Interviewer: How does an antibody grip a loop that offers a bulky tryptophan, an acidic aspartate and otherwise mostly backbone, beside helices that mix greasy and charged side chains? That is the problem at this site on the ENTH domain of Epsin-1 from Schizosaccharomyces pombe.

The target sequence is: NFSKGYTDTQIKVRNATTNDSWGPSGTAMAEIAELTYDQNEMLEVMDIIDRRLNDKGKNWRHVFKSLSLLEYCLHNGSENVVRWAKDNIYIITTLREFVYVDDNGHDQGQNVRTKAKEITSLLEDEHALKEAR

The starting antibody Fv is: VH: EVQLVQSGAEVKKPGESLKISCKGSGYELTYDSVGWVRQMPGKGLEWMGMIDIFLNMFYYSEKFKVQVTISADKSISTAYLQWSSLKASDTAMYYCARGSDDDPRALAYWGQGTLVTVSS VL: DIVMTQTPLSLSVTPGQPASISCRSSQSLVDKDGKTYLHWYLQKPGQSPQLLIYEASNRASGVPDRFSGSGSGTDFTLKISRVEAEDVGVYYCMQSLDATSTFGQGTKVEIK

This is the structural model for those sequences.
Amino acid sequence: NFSKGYTDTQIKVRNATTNDSWGPSGTAMAEIAELTYDQNEMLEVMDIIDRRLNDKGKNWRHVFKSLSLLEYCLHNGSENVVRWAKDNIYIITTLREFVYVDDNGHDQGQNVRTKAKEITSLLEDEHALKEAR
Amino acid sequence: EVQLVQSGAEVKKPGESLKISCKGSGYELTYDSVGWVRQMPGKGLEWMGMIDIFLNMFYYSEKFKVQVTISADKSISTAYLQWSSLKASDTAMYYCARGSDDDPRALAYWGQGTLVTVSS
Amino acid sequence: DIVMTQTPLSLSVTPGQPASISCRSSQSLVDKDGKTYLHWYLQKPGQSPQLLIYEASNRASGVPDRFSGSGSGTDFTLKISRVEAEDVGVYYCMQSLDATSTFGQGTKVEIK
Repeated sequence: NFSKGYTDTQIKVRNATTNDSWGPSGTAMAEIAELTYDQNEMLEVMDIIDRRLNDKGKNWRHVFKSLSLLEYCLHNGSENVVRWAKDNIYIITTLREFVYVDDNGHDQGQNVRTKAKEITSLLEDEHALKEAR
Repeated sequence: EVQLVQSGAEVKKPGESLKISCKGSGYELTYDSVGWVRQMPGKGLEWMGMIDIFLNMFYYSEKFKVQVTISADKSISTAYLQWSSLKASDTAMYYCARGSDDDPRALAYWGQGTLVTVSS
Repeated sequence: DIVMTQTPLSLSVTPGQPASISCRSSQSLVDKDGKTYLHWYLQKPGQSPQLLIYEASNRASGVPDRFSGSGSGTDFTLKISRVEAEDVGVYYCMQSLDATSTFGQGTKVEIK
């Protein structure tokens, strides 16, 4: 039985960013934010977030939950997450144009676009980010 | 200790608006879910809807999705249930509830209820 | 919406005797994580509901061991091994498989 090539930390992030309608628990998010204070663990967290931010279409929840987890870690995690987000802001700003309409005609991409806009605004406002932390 | 404290009882007339609240303490509402449950006099529990605060997403029972609005104010750890135009049939007890770390999907913590009476 | 059906809707029990309440769902409540999202609540007269059993068989904190839950898939049972006066009230099953939850109709338990 292979663990699919993922570390324990990467598995935690994958479990927090699934296609399920339910979001992750507060405990799961707090554990992931705490892991960001170790540089090696933070890189593993960001690896999965980065991969899932690149998903498309019906996997919009992967993108949306990864943005939401990133936002949580910007508030509650290591300053190194802030640095990563600023260094990779182009990924986030591009998602403000994410498009997906489901089979029922609902614009699920709006969830992604709104979250991306909120995070971009947070990262560009040094005072707001400092106050949030 | 987690506590959910709801706003007080309301006596209203048909056509009036109303917004009732559910304030959490001992726990922030910032990244958690809050559900609303109706109980009409002498009747059973009806799940109305919820807000997933982490995802900022709203889920409504089909029965209630055009009748009420669910919202939250993260800064004061408060969730809201709101009607734009009350009907006599909205007379009921309204509960807020949330999950626990053991199972976020099981409603482990409940508010004391807000009795809403709508009569002409 | 997932339909939850409880039987019986009313139950009159002699103190000290067992009681059993059934709940049936219109579809399986087992999720991909292997968990069964079926929960039981008790609403005592004049009180807010309280969680008794979560995930079909786990007792919530502070719940006496005379309460037990069983079942999987679509058929679930709540058992009270010895009914006491304090157990009077209305029992509800609830599913939370997806984010749009639903309750059963309730089962009123009385002491005869």

Designer: All the structures and binding outcomes here are computed, and none is measured. Numbering runs sequentially along each chain. I call antibody residues heavy or light; all others are the target's. Initially, heavy Met50, heavy Arg105 and light Ala99 surround the loop's Trp22, while heavy Phe54, Leu55 and Met57 in CDR-H2 lie against the helices.

Interviewer: Taking that design as the parent, what does heavy Phe54 to Ser do?

Designer: The ring rests on Pro24, Met29 and Ser68. Without it, predicted binding is about the same, and the parent stays. Serine only grazes Tyr72, but the pose shifts: heavy Thr30 bonds to Gly26 through their backbones, and heavy Tyr31 meets Trp22 and Ser25, which may compensate.

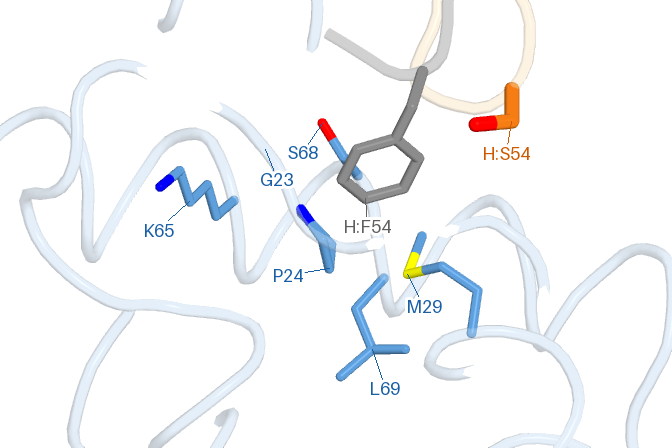
Heavy Phe54 to Ser, with the old side chain gray, the new one orange, and target residues including Pro24, Met29 and Ser68 blue. Only one of the repeated predictions is pictured each time, with dashes for its possible hydrogen bonds; the text counts only contacts that most of the models share.

Interviewer: And heavy Phe54 to Tyr with light Asp31 to His?

Designer: These replace that same ring and a negative charge close to Asp20. Predicted binding is weaker. Tyrosine hydrogen-bonds to the Ser68 and Leu69 backbone, and histidine to Asp20, but light Ser96 and Ala99 lose backbone bonds to the target loop. Those losses may outweigh the gains.

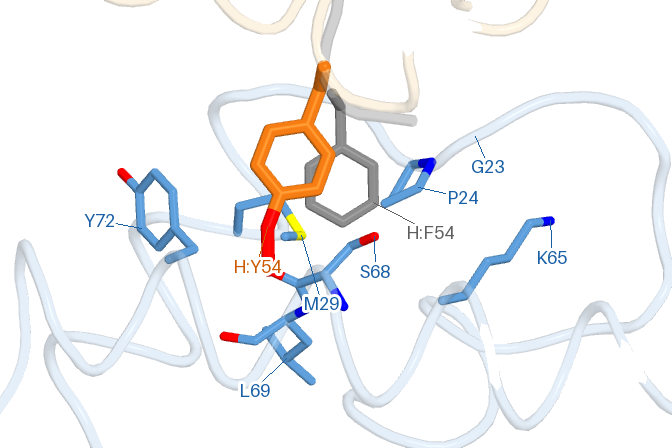
Heavy Phe54 to Tyr beside target Met29, Ser68, Leu69 and Tyr72.

Interviewer: What about heavy Leu55 to Met alone?

Designer: Leucine sits against Gly23, Phe64 and Lys65, and the substitution weakens predicted binding. Methionine keeps those partners and adds Trp60 and Arg61, yet heavy Tyr59 and light Ser96 lose their hydrogen bonds to the loop. The longer side chain may unsettle the fit elsewhere.

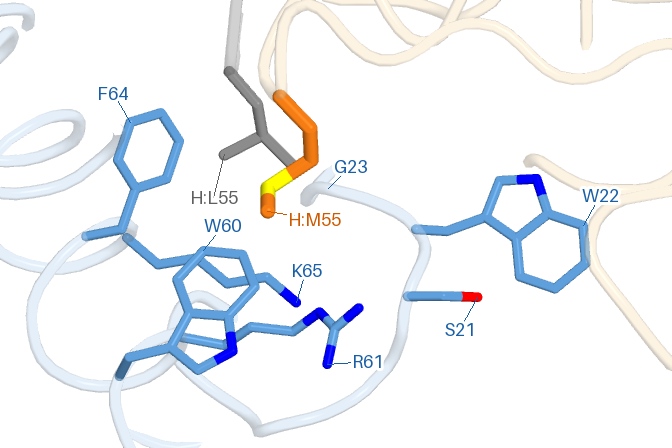
Heavy Leu55 to Met among target Trp60, Arg61, Phe64 and Lys65.

Interviewer: Suppose we pair heavy Leu55 to Ile with light Asp98 to Trp?

Designer: Besides the leucine, this replaces a CDR-L3 residue whose backbone bonds to Trp22. Predicted binding is far weaker. No reliable pose emerges, so crowding by the branched isoleucine or large tryptophan is only a guess.

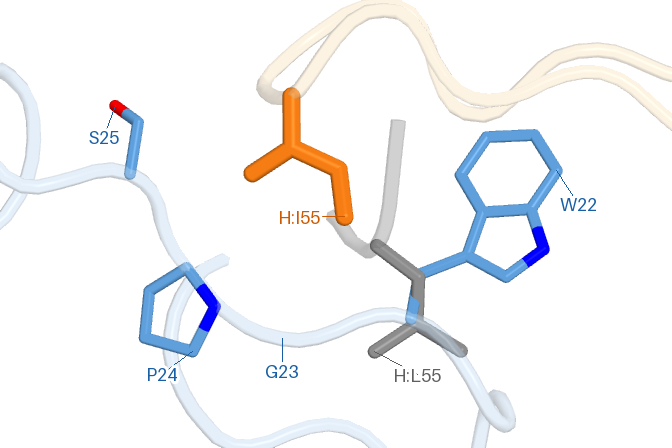
Heavy Leu55 to Ile near target Trp22 to Ser25, with the old binder laid onto the new pose.

Interviewer: How about heavy Leu55 to Tyr with light Ser96 to Tyr?

Designer: The leucine lies on the Phe64 helix, and the serine's backbone bonds to Trp22. This variant is predicted to bind far more weakly, and its placement is uncertain. One or both rings may simply lack room.

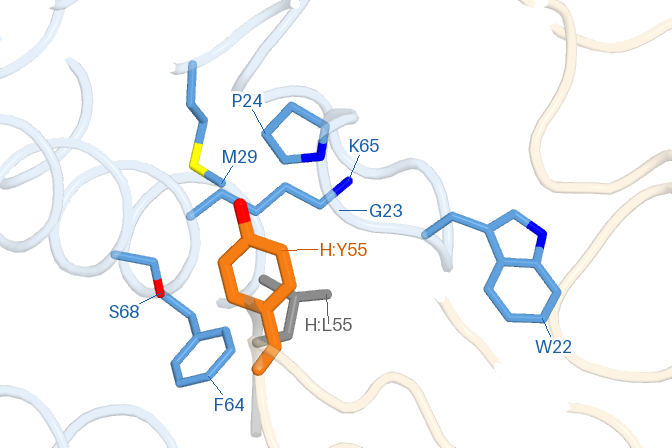
Heavy Leu55 to Tyr with target Trp22, Phe64 and Lys65.

Interviewer: What happens with heavy Arg105 to Trp and light Asp98 to Tyr?

Designer: Both originals engage Trp22, the CDR-H3 arginine by packing and the aspartate through its backbone. Predicted binding becomes much weaker. There is no dependable pose to inspect, though disturbing the surroundings of Trp22 is a plausible cause.

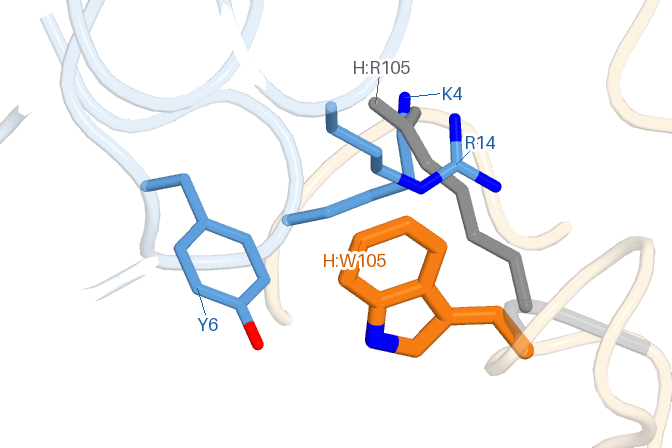
Heavy Arg105 to Trp near target Lys4, Tyr6 and Arg14, with the old binder laid onto the new pose.

Interviewer: And heavy Tyr31 to Val with heavy Asp101 to Gln?

Designer: The CDR-H1 tyrosine leans on Tyr72, and the CDR-H3 aspartate hydrogen-bonds to Thr27. The pair gives weaker predicted binding. Glutamine keeps the Thr27 bond, whereas valine hardly reaches Gly26 and Tyr72. Lost aromatic packing may contribute, but the substitutions are not separated.

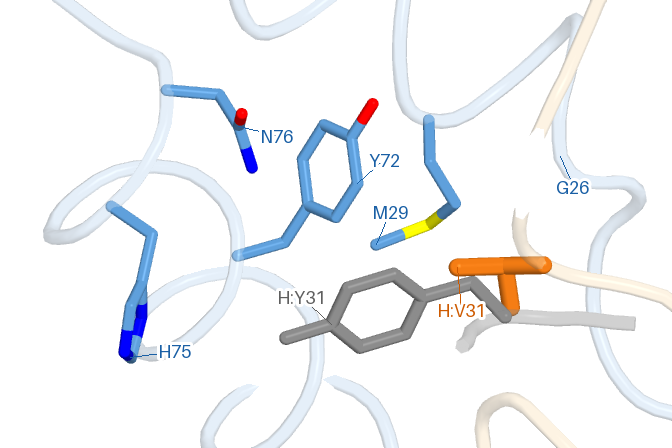
Heavy Tyr31 to Val near target Gly26, Met29 and Tyr72.

Interviewer: What of heavy Phe54 to Met with light Asp98 to Phe?

Designer: The old ring covers Pro24, Met29 and Ser68, and the aspartate's backbone holds Trp22. Predicted binding comes out weaker. Methionine lies against Gly26, Met29 and Tyr72, and the new phenylalanine preserves the backbone bond. These contacts leave the decline unexplained.

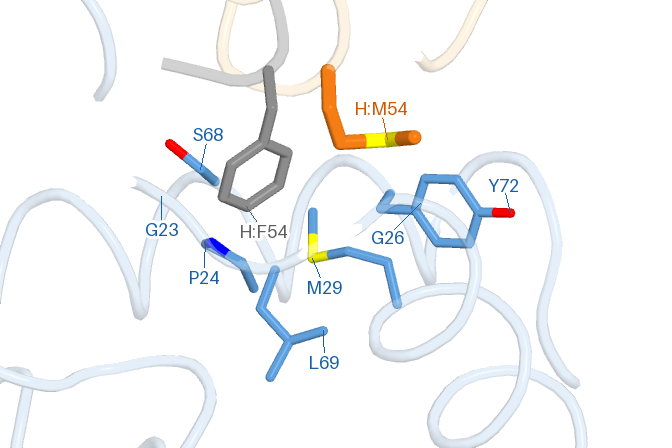
Heavy Phe54 to Met with target Gly26, Met29 and Tyr72.

Interviewer: Consider heavy Ser33 to Asn with heavy Ala106 to Pro.

Designer: The serine just brushes Trp22, and the alanine has no lasting target contact. Predicted binding is stronger, making this the new parent. Neither replacement adds contact itself, but the backbone of heavy Asp101 now bonds to Gly26 and Thr27. Proline restricts backbone motion and might shape CDR-H3, although asparagine could also contribute.

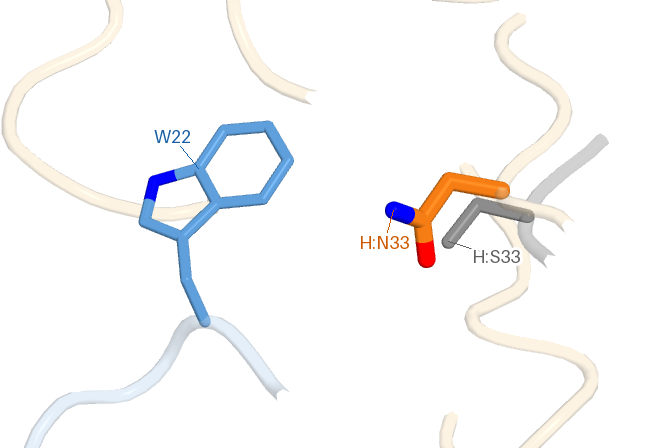
Heavy Ser33 to Asn beside target Trp22.

Interviewer: On that parent, what about heavy Arg105 to Trp with light Ala99 to Tyr?

Designer: Both originals press against Trp22, and the alanine's backbone bonds to Ser21. The prediction is far weaker binding, with no trustworthy pose. Both variants with this tryptophan fare badly, but each also adds a light-chain ring near Trp22, so either could be responsible.

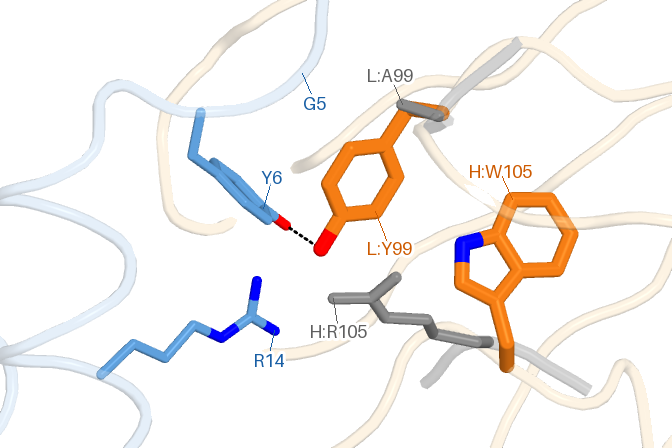
Light Ala99 to Tyr and heavy Arg105 to Trp near target Gly5, Tyr6 and Arg14, with the old binder laid onto the new pose.

Interviewer: And heavy Asp101 to Leu with light Thr100 to Pro?

Designer: The aspartate's backbone holds Gly26 and Thr27, while the threonine makes no regular contact. Predicted binding is much weaker, and the pose is unresolved. Proline might distort CDR-L3 beside the residues holding Trp22, but this pair cannot establish that.

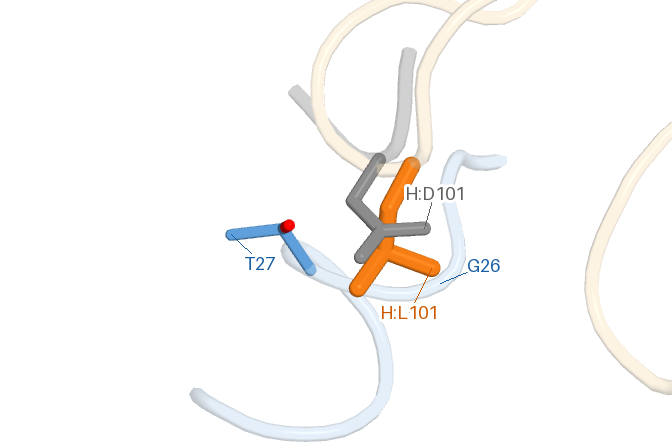
Heavy Asp101 to Leu beside target Gly26 and Thr27.

Interviewer: What if heavy Asp101 to Leu comes with heavy Leu55 to Met?

Designer: The aspartate has those same backbone bonds, and heavy Leu55 touches Phe64 and Lys65. Predicted binding is essentially unchanged, so the parent remains. The new leucine keeps backbone bonding to Thr27, and methionine adds Pro24 and Ser68. Since leucine is tolerated here, suspicion in the previous variant moves toward the proline.

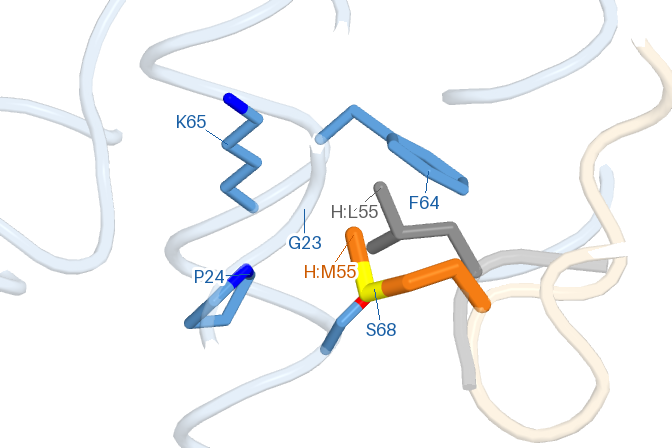
Heavy Leu55 to Met among target Pro24, Phe64, Lys65 and Ser68.

Interviewer: How does heavy Phe54 to Tyr fare with light Lys32 to Ser?

Designer: Phenylalanine still contacts Pro24, Met29 and Ser68; the lysine has no settled partner. Predicted binding holds level, and neither substitution is kept. Tyrosine bonds to the Ser68 and Leu69 backbone, but heavy Leu55 leaves Lys65, perhaps cancelling the benefit.

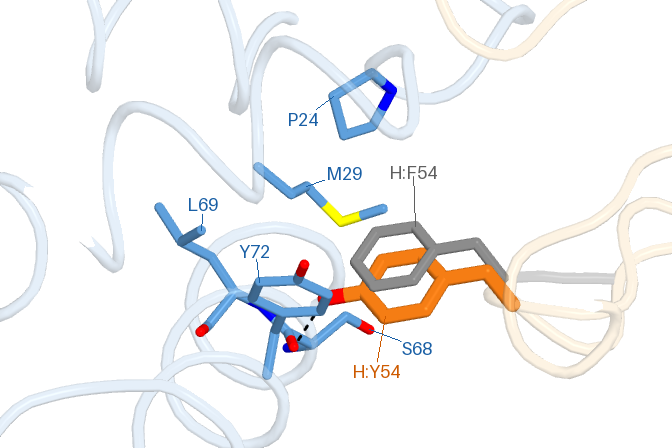
Heavy Phe54 to Tyr with target Met29, Ser68, Leu69 and Tyr72.

Interviewer: And heavy Asp101 to Leu with light Asp31 to His?

Designer: The first aspartate bonds to Gly26 and Thr27, and the second, in CDR-L1, sits near the like charge of Asp20. Predicted binding strengthens, and this becomes the parent. Leucine retains the backbone bonds, while histidine touches Asp20 and hydrogen-bonds to it. Relieving repulsion plausibly helps, though the same histidine appears in an earlier variant with weaker predicted binding, so context seems to matter.

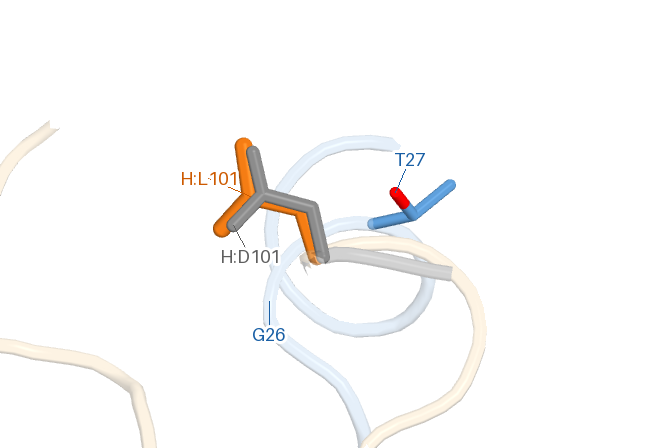
Heavy Asp101 to Leu with target Gly26 and Thr27.

Interviewer: What follows from heavy Ala108 to His with light Thr100 to Pro?

Designer: Neither original consistently touches the target. Predicted binding is far weaker. The replacements make no stable contact either, but packing on Trp22, Phe64 and Tyr72 is reduced elsewhere. That suggests indirect distortion, with the proline again a suspect, though it never appears alone.

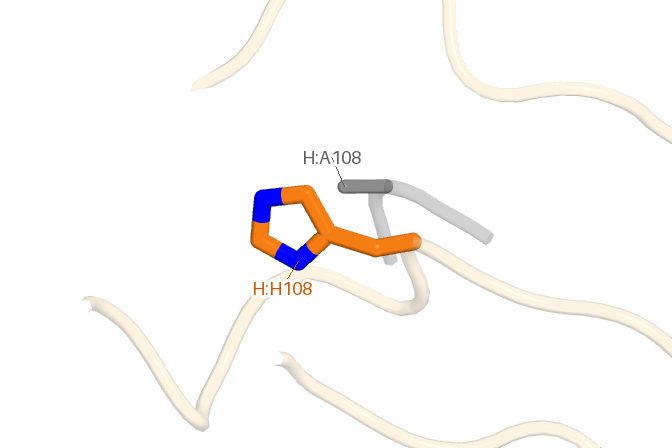
Heavy Ala108 to His, with no target residue close enough to draw.

Interviewer: What about heavy Tyr31 to Ile and heavy Leu101 to Phe?

Designer: Here the tyrosine rests on Met29 and Tyr72, and the leucine's backbone bonds to Gly26 and Thr27. Predicted binding scarcely changes, so the parent stands. Isoleucine loses contact, while phenylalanine keeps backbone bonds and adds packing on Gly26 and Thr27, possibly an even trade.

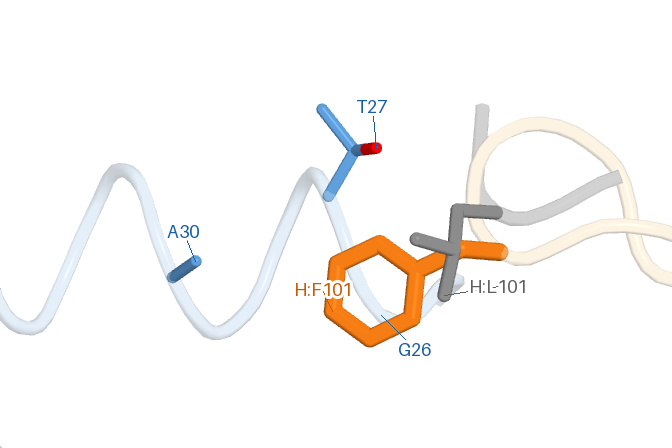
Heavy Leu101 to Phe near target Gly26, Thr27 and Ala30.

Interviewer: And heavy Asp32 to Thr by itself?

Designer: This CDR-H1 aspartate has no persistent target contact. Replacing it makes predicted binding stronger, and threonine is carried forward. The contacts are unchanged and offer no explanation; an effect on charge or loop shape is conjecture.

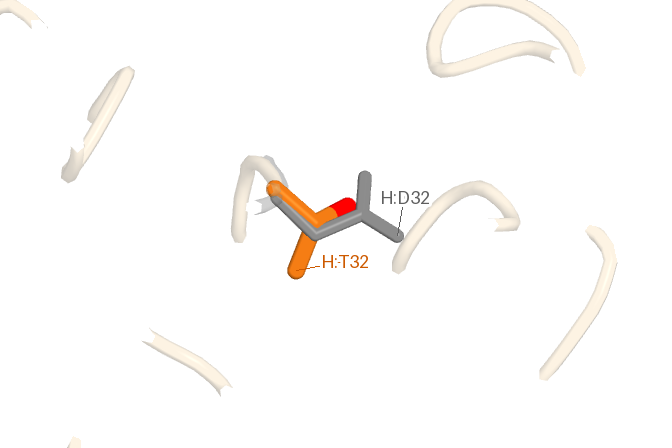
Heavy Asp32 to Thr, with no target residue near enough to show.

Interviewer: What do heavy Gly99 to Ser and heavy Asp103 to Asn do?

Designer: Both positions lie in CDR-H3 without a firm target contact. Stronger predicted binding makes this variant the parent. Serine stays off the target, asparagine skims Ser25, and light Ser96 gains packing on Trp22, while some other contacts disappear. A less flexible or less acidic loop might help, but the cause is unclear.

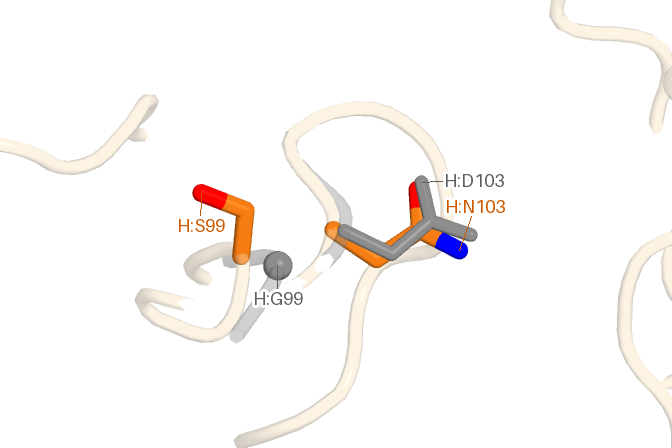
Heavy Gly99 to Ser and heavy Asp103 to Asn, with no target residue close enough to draw.

Interviewer: And heavy Phe54 to Tyr with light Val30 to Leu?

Designer: The ring now lies on Met29, Ser68 and Tyr72, while the valine has no consistent contact. Predicted binding is slightly stronger, and both are kept. Tyrosine preserves the packing and bonds to the Ser68 and Tyr72 backbone, light Leu30 stays off the target, and heavy Leu55 regains Lys65. The hydroxyl may help in this setting, though earlier variants carrying it show no gain.

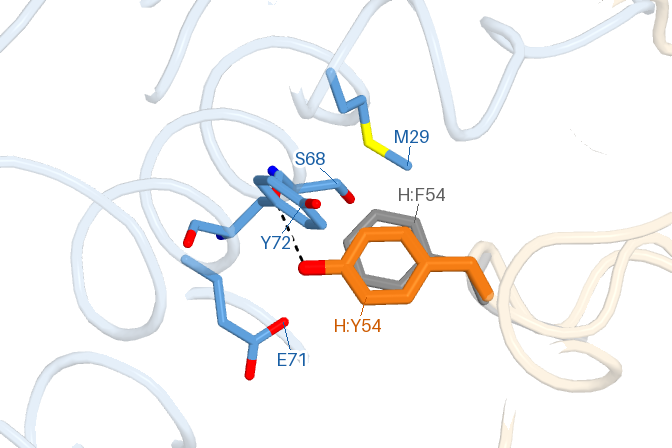
Heavy Phe54 to Tyr among target Met29, Ser68, Glu71 and Tyr72.

Interviewer: Which design is best overall?

Designer: That last variant, with a confidently modelled interface and far stronger predicted binding than the start. It carries heavy Thr32, Asn33, Tyr54, Ser99, Leu101, Asn103 and Pro106, plus light Leu30 and His31.

Its sequence is: VH: EVQLVQSGAEVKKPGESLKISCKGSGYELTYTNVGWVRQMPGKGLEWMGMIDIYLNMFYYSEKFKVQVTISADKSISTAYLQWSSLKASDTAMYYCARSSLDNPRPLAYWGQGTLVTVSS VL: DIVMTQTPLSLSVTPGQPASISCRSSQSLLHKDGKTYLHWYLQKPGQSPQLLIYEASNRASGVPDRFSGSGSGTDFTLKISRVEAEDVGVYYCMQSLDATSTFGQGTKVEIK

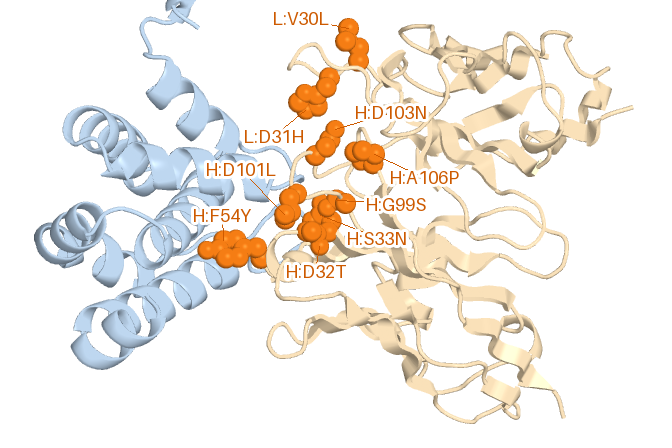
The final complex, with the target pale blue, the binder pale orange, and side chains that differ from the start as orange spheres.

Interviewer: So what does this target want from a binder?

Designer: The predictions favor enclosing Trp22 with the long side chains of heavy Met50 and Arg105 and the small ones of light Ser96 and Ala99. The arginine also forms a salt bridge with Asp20, and heavy Tyr59 bonds to the Ser21 backbone. Gly26 and Thr27 pair with the backbone of heavy Leu101, where placement seems to matter more than side chain, and heavy Asp102 also bonds to Thr27.

On the helices, they favor hydrophobic packing: heavy Leu55 and Met57 on Phe64, and the rings of heavy Tyr31 and Tyr54 on Tyr72, although either ring can be lost without a predicted cost in some settings. They also lean toward neutral replacements for light Asp31 and heavy Asp32, Asp101 and Asp103, with only heavy Asp32 to Thr shown to help alone.

They argue against new bulky aromatics around Trp22, replacing heavy Leu55, and proline at light position 100, though most of that evidence comes from paired substitutions.